Tuning an antibody against a Hymenobacter DUF4296 protein

The target is a DUF4296 domain-containing protein from Hymenobacter: MKNRFVLLLFLLSGIVGACQKPEDVVPPRQLVPQNKMVSLLADIHILESRVDAAALPTDSARALFRQQQQQLFKRYDVTDSSFRQSYRYYAVHGKDLDDIYKTVVDTLSKREIRLGGHPE

The starting binder is an antibody Fv: VH: QVQLQQSGPRLVRPSQTLSLTCAISGDSISSRGSLSSWIRQSPSRGLEWLGRTNLFYSRRDDYAVSVKSRITVNPDTSRNQFTLQLNSVTPEDTALYYCARELGYFLFWPSYILYWGQGTLVTVSS VL: QSALTQPASVSGSPGQSITISCTGTSSDVLRDDDVSWYQQHPDKAPKVLLYEVNVRASGVSSRFSGSKSGNTASLTISGLQAEDQADYHCSSYGKYAIIVFGGGTKLTVL

Here is the predicted structure of the unmutated complex.
Amino acid sequence: MKNRFVLLLFLLSGIVGACQKPEDVVPPRQLVPQNKMVSLLADIHILESRVDAAALPTDSARALFRQQQQQLFKRYDVTDSSFRQSYRYYAVHGKDLDDIYKTVVDTLSKREIRLGGHPE
Amino acid sequence: QVQLQQSGPRLVRPSQTLSLTCAISGDSISSRGSLSSWIRQSPSRGLEWLGRTNLFYSRRDDYAVSVKSRITVNPDTSRNQFTLQLNSVTPEDTALYYCARELGYFLFWPSYILYWGQGTLVTVSS
Amino acid sequence: QSALTQPASVSGSPGQSITISCTGTSSDVLRDDDVSWYQQHPDKAPKVLLYEVNVRASGVSSRFSGSKSGNTASLTISGLQAEDQADYHCSSYGKYAIIVFGGGTKLTVL
């Protein structure tokens, strides 16, 4: 049984019941490949950080994030549904999600280094 | 498999602080995208969402306007628990209190309540 | 009172379909696809049926479906069964990232 990410994805996919088993989750038809998932998650977390740093009122921050996040999904050819199902799939196979986030952290570090030194 | 177990007093006197604890089993309080929240229910107001805490952006705790000046939701990651503190209670705070786990992928993405505790009826009376 | 209005009660016979509405009374609710529906049997905690308008929670029968048009969301229960008799609550995000509930609808199965 996997860590908090397995349970988080079950919650995000909507249902918690006594009968759920991690091994019963099959790959979704529109599985986002791990390498695309890494790039997408890295960009989303950068967006989170930028919106949070802008110190907007809550409703404005939420609207901006959602608008920009939807542009990211379009750019990656990913729907809300395919993203949620893929995240759930990787979290149920917990080592896979852990591996994805290890690479996300590495990707964020490389992007900051390449963008770093710019104080804006 | 996730279970929320509530504890705390069922009777609180006016002007005191109502404190309730919610213990999480089957998941970590620190799970990414999971939020810890409290809801209450009364015949006169129905379901009333009170507030949440966000472990990743602590300055972004959200509270309902009606209770914002009196409420705190505190995580305790070492015990995998979170608490409600509601100060200066009055009989109007008598209600069935639920702890809950909300799910949201990201800080600004709308969340929804997937897990509810069984509820604790709290009476505020002299 | 509530920014989300639900009918106080609805009823139906076994096998019928019924729909419960949830209408925003201000522009602060139902602005996104952030509608959830919760079922509450007597003396029990609520439990999630649907989230994000029409996504069924795990283990929830396909007899439960949801939709949204403008400022009105709907929960539809097809093939009504005796165990569907319960209170049903809608919710949406409101101003300041709070969750707002409707007043609830009591469903009676006759």

The site is helical. It offers a hydrophobic patch (L41, I44, V51, A61, F65, F83) among acidic residues (E48, D52, D59, D98) and arginines (R62, R84, R88). Binder residues are marked HC or LC for the heavy or light chain and numbered sequentially along each; unmarked residues belong to the target. At the start, CDR-H3 covers the patch with HC F106 and HC F108, while CDR-L3 meets D59 and R62.

All structures and binding effects here are computed by a model, not measured. Each variant is built on and compared with the reference, the best design so far.

The first variant combines HC G33->N, LC Y96->G and LC A97->G. HC G33 has no steady contact, LC Y96 hydrogen-bonds to D59 through its backbone, and LC A97 grazes T58, D59 and R62. The predicted effect is positive, and this becomes the reference. The backbone bond survives, as it needs no side chain. HC N33 brushes Y87, and in the shifted pose HC F56 meets E48 and HC D62 hydrogen-bonds to T58. The repositioning may explain the gain, but no single mutation can be credited.

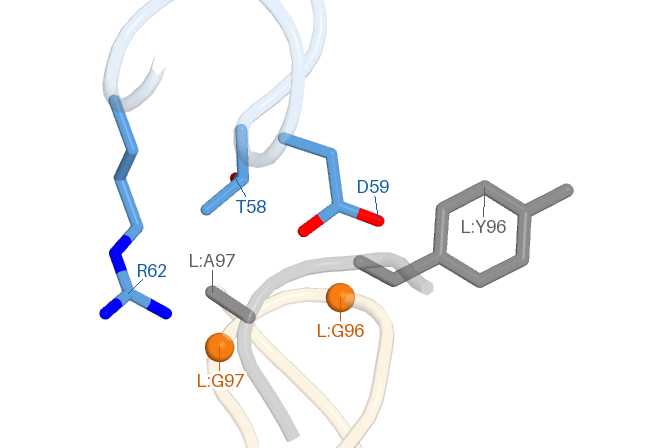
LC Y96->G and LC A97->G beside T58, D59 and R62, with old side chains gray, new ones orange and target residues blue. These views use one predicted model apiece and draw its polar contacts as dashes; only those that persist from model to model count as bonds in the text.

LC K95->R changes a residue that only skims D59. The variant scores level with the reference and is not kept. Arginine skims D59 too, and although HC F56 leaves E48, exchanging positive side chains at this edge seems to matter little.

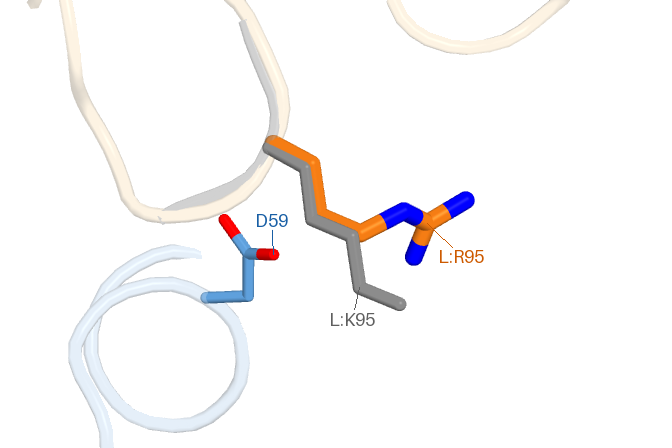
LC K95->R near D59, with the old binder laid onto the new pose.

HC S28->V and LC G94->H alter residues with no lasting target contact. The modelled interaction gets weaker, so both are dropped. Neither new residue engages the target, yet the pose moves, parting HC F56 from E48, HC D62 from T58 and LC Y93 from R62. An indirect effect on loop shape is plausible.

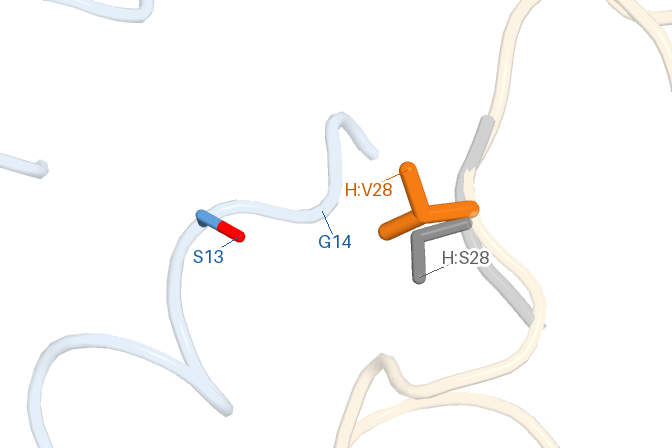
HC S28->V with target S13 and G14, the old binder laid onto the new pose.

HC F108->M and HC W109->H come next. The phenylalanine lies against V51, D52, A61, R62 and F65, and the tryptophan against Q69, F83 and R84. The pair is predicted to destabilize the complex and is discarded. Methionine settles against I44, F65 and F83, while histidine retains only R84. Reduced coverage around V51 is a possible cause, though either mutation could be responsible.

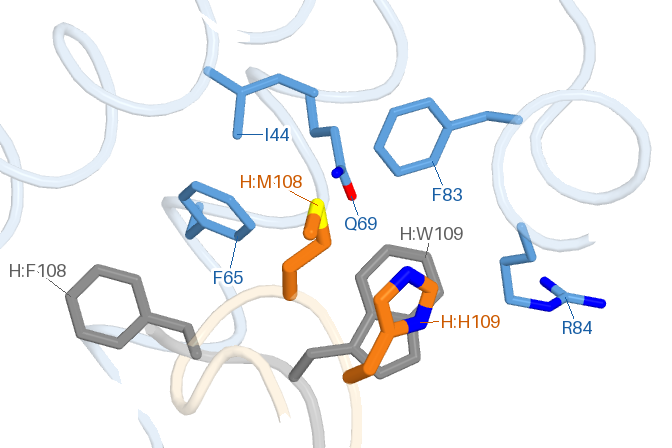
HC F108->M and HC W109->H among I44, F65, Q69, F83 and R84, with the old binder laid onto the new pose.

HC W109->E replaces that same tryptophan, beside Q69, F83 and R84, on its own. The variant scores far above the reference and takes its place. Glutamate rests against F65, hydrogen-bonds to Q69 and forms a salt bridge with R84, which loses its bridge to LC E52. HC Y105 gains contact with R84 and a hydrogen bond to R88, and HC F106 reaches F65. This polar border of the patch apparently rewards complementary charge more than aromatic bulk.

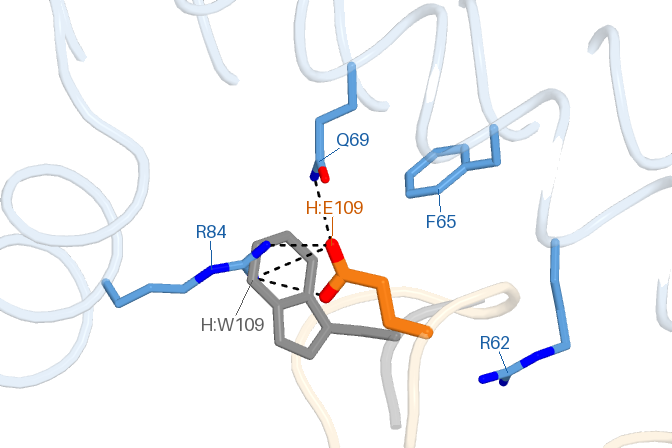
HC W109->E among R62, F65, Q69 and R84, with the old binder laid onto the new pose.

HC F108->V exchanges a ring that now spans E48, V51, D52, A61, R62 and F65. The predicted effect is strongly negative, and phenylalanine stays. Valine gains a backbone hydrogen bond to R62 but touches only R62 and F65. It is probably too short to fill the space toward E48 and V51.

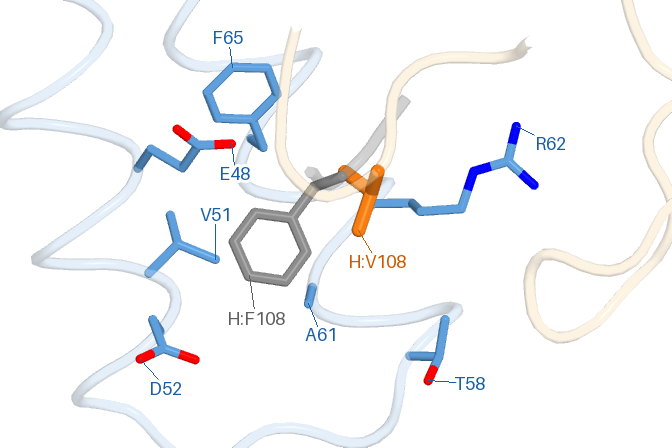
HC F108->V among E48, V51, D52, A61, R62 and F65.

HC Y57->G is paired with HC Y105->F. HC Y57 hydrogen-bonds to E48 and lies along S49 and D52; HC Y105 leans on R84 and Y87 and hydrogen-bonds to R88. The modelled interaction gets much weaker, and the reference stands. Glycine hardly reaches D52, and phenylalanine, lacking the hydroxyl, keeps only Y87. Both positions give up packing and a hydrogen bond, so either may account for the decline.

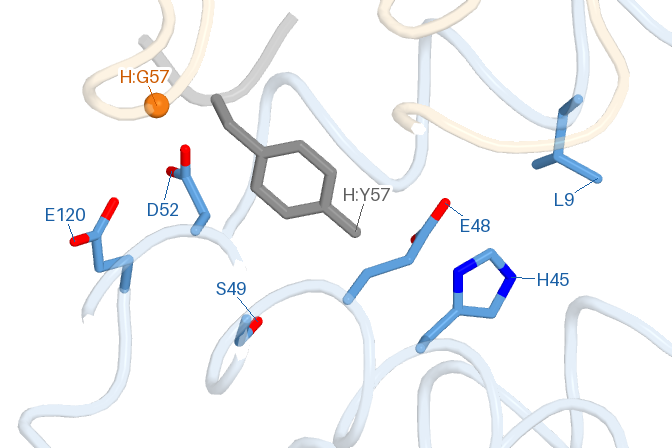
HC Y57->G near H45, E48, S49 and D52.

Another variant carries HC S34->Y, HC S58->K and LC A57->Y. Of the old residues, only HC S58 engages the target, through a hydrogen bond to D52. The design scores far below the reference and is set aside. None of the new side chains finds a steady partner, and HC Y57 leaves E48 for G116 and G117. A new salt bridge from HC R59 to D52 seems insufficient to offset the disturbed CDR-H2 contacts.

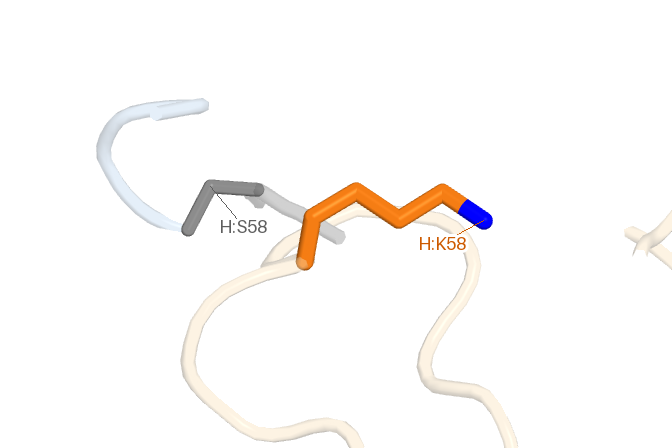
HC S58->K, with the old binder laid onto the new pose and no target residue near enough to draw.

HC Y57->N and HC F106->T change the tyrosine beside E48, S49 and D52 and the ring nestled among L41, I44, H45, E48, F65 and F83. They are predicted to destabilize the complex greatly and are not retained. Asparagine makes no steady contact, threonine keeps just E48 and F65, and R88 loses its bonds to HC Y105 and LC E52. Uncovering the hydrophobic patch is likely costly, although that effect is not isolated here.

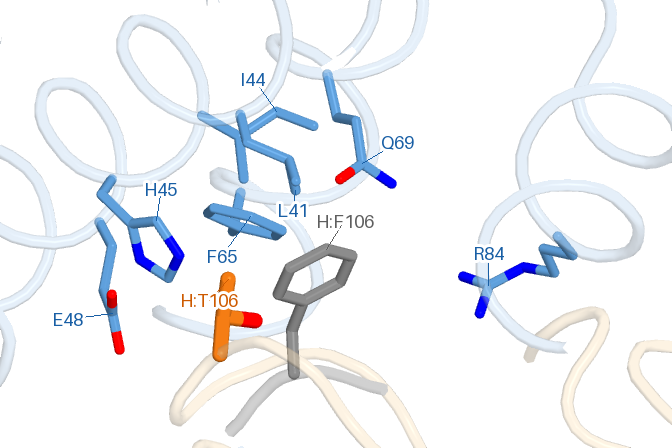
HC F106->T among L41, I44, H45, E48 and F65.

HC E109->Q puts an amide in place of the acid that contacts F65, Q69 and R84. The variant falls far below the reference, so glutamate remains. Glutamine preserves the F65 contact and the Q69 hydrogen bond but cannot form the salt bridge, and LC E52 pairs with R84 again. Because the two side chains are so alike in shape, this points to the negative charge at HC position 109 as the important feature.

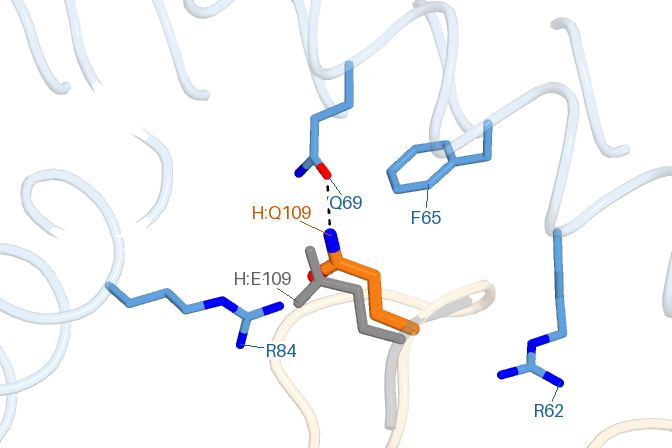
HC E109->Q among R62, F65, Q69 and R84.

HC L103->F and HC L107->Q replace two CDR-H3 leucines, the former without steady contact and the latter bonded to E48 through its backbone. Together they are predicted to stabilize the complex, giving a new reference. HC F103 still has no steady partner, HC Q107 keeps the backbone hydrogen bond, and the shifted pose lets HC R32 form a salt bridge with D98. The mutated residues' own contacts do not explain the gain, which may be indirect.

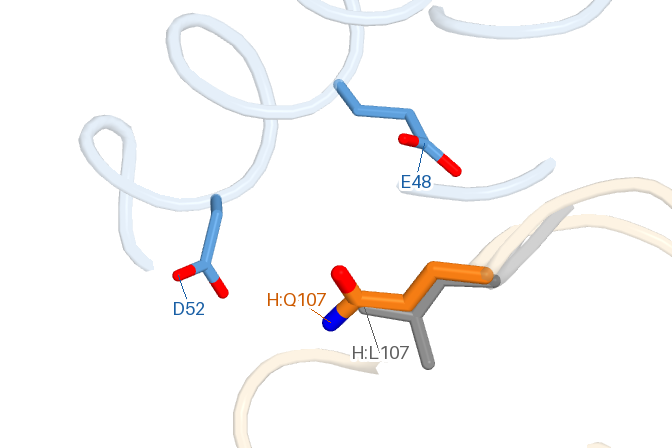
HC L107->Q beside E48 and D52.

HC R60->N, HC Y105->F and HC E109->W are made together. Beforehand, HC R60 forms a salt bridge with D52, HC Y105 lies along R84, Y87 and R88, and HC E109 engages F65, Q69 and R84. The predicted effect is large and negative, and none is kept. Asparagine loses D52, phenylalanine loses the hydrogen bond to R88, and tryptophan sits against Q69 and F73 without bridging R84. Earlier variants suggest that removing the glutamate accounts for much of this.

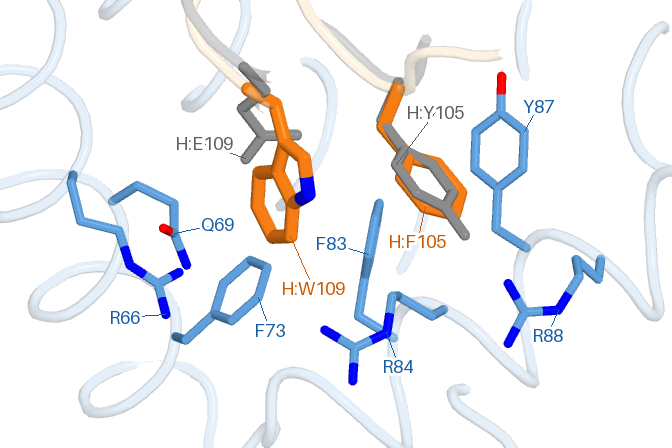
HC E109->W and HC Y105->F among Q69, F73, F83, R84, Y87 and R88.

HC F108->P revisits the ring that contacts E48, V51, D52, A61, R62 and F65. The modelled interaction becomes far weaker, leaving the reference unchanged. Proline holds A61, R62 and F65 but, like valine, misses E48, V51 and D52, and HC Y105 lets go of R88. Short reach is again a likely cause, perhaps compounded by a constrained backbone.

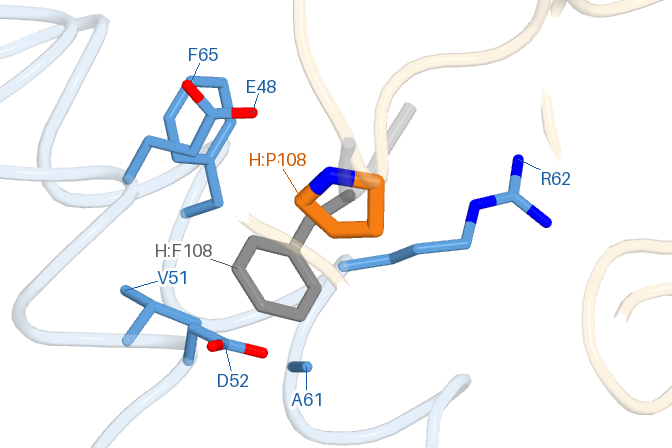
HC F108->P among E48, V51, D52, A61, R62 and F65.

HC F108->L starts from those same contacts. It scores about even with the reference, which is retained. Leucine gives up D52, A61 and R62 but keeps E48, V51 and F65 and adds a backbone hydrogen bond to E48. Hydrophobic reach toward E48 and V51 therefore seems more important than aromaticity. The bridge from HC R32 to D98 also disappears, suggesting that it is not essential.

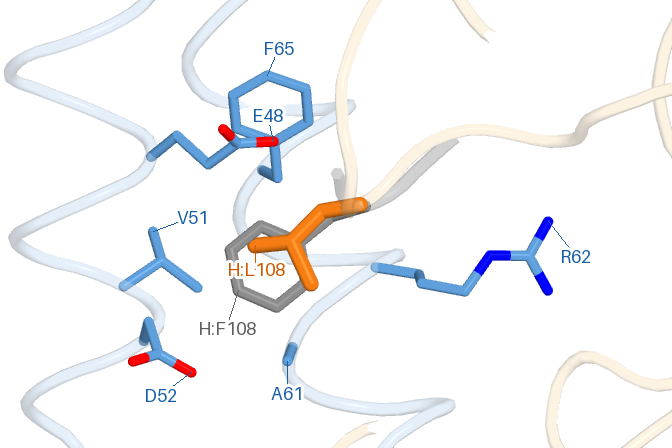
HC F108->L among E48, V51, D52, A61, R62 and F65.

The best design carries HC G33->N, HC L103->F, HC L107->Q, HC W109->E, LC Y96->G and LC A97->G. It scores far above the start, and its interface is predicted with confidence.

Its sequence is: VH: QVQLQQSGPRLVRPSQTLSLTCAISGDSISSRNSLSSWIRQSPSRGLEWLGRTNLFYSRRDDYAVSVKSRITVNPDTSRNQFTLQLNSVTPEDTALYYCAREFGYFQFEPSYILYWGQGTLVTVSS VL: QSALTQPASVSGSPGQSITISCTGTSSDVLRDDDVSWYQQHPDKAPKVLLYEVNVRASGVSSRFSGSKSGNTASLTISGLQAEDQADYHCSSYGKGGIIVFGGGTKLTVL

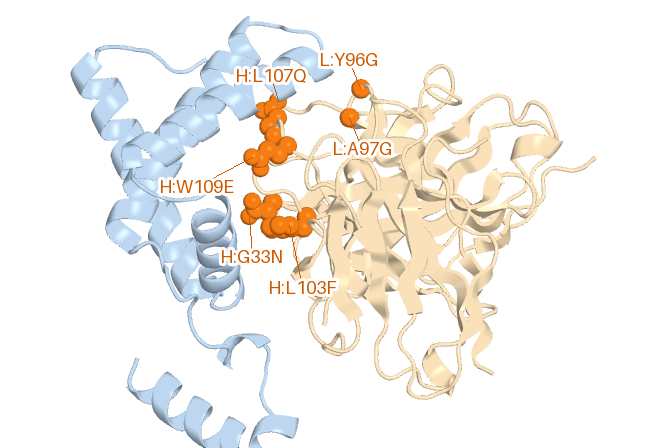
The whole final complex, with the target pale blue, the binder pale orange and side chains that differ from the start as orange spheres.

The predictions favor a CDR-H3 that fills the hydrophobic patch and matches the charge beside it. The clearest preferences are glutamate at HC position 109, facing R84, and a hydrophobic side chain at HC position 108 that reaches from F65 to E48 and V51, as phenylalanine and leucine do. Less directly, combined mutations support keeping the ring of HC F106 in the patch, the hydroxyl of HC Y105 at R88, and the polar groups of HC Y57, HC S58 and HC R60 toward E48 and D52. HC position 107 and LC position 96 bond through their backbones and can accept a different side chain. The predictions disfavor neutralizing HC E109, placing valine or proline at HC position 108, and combinations that strip the CDR-H2 contacts.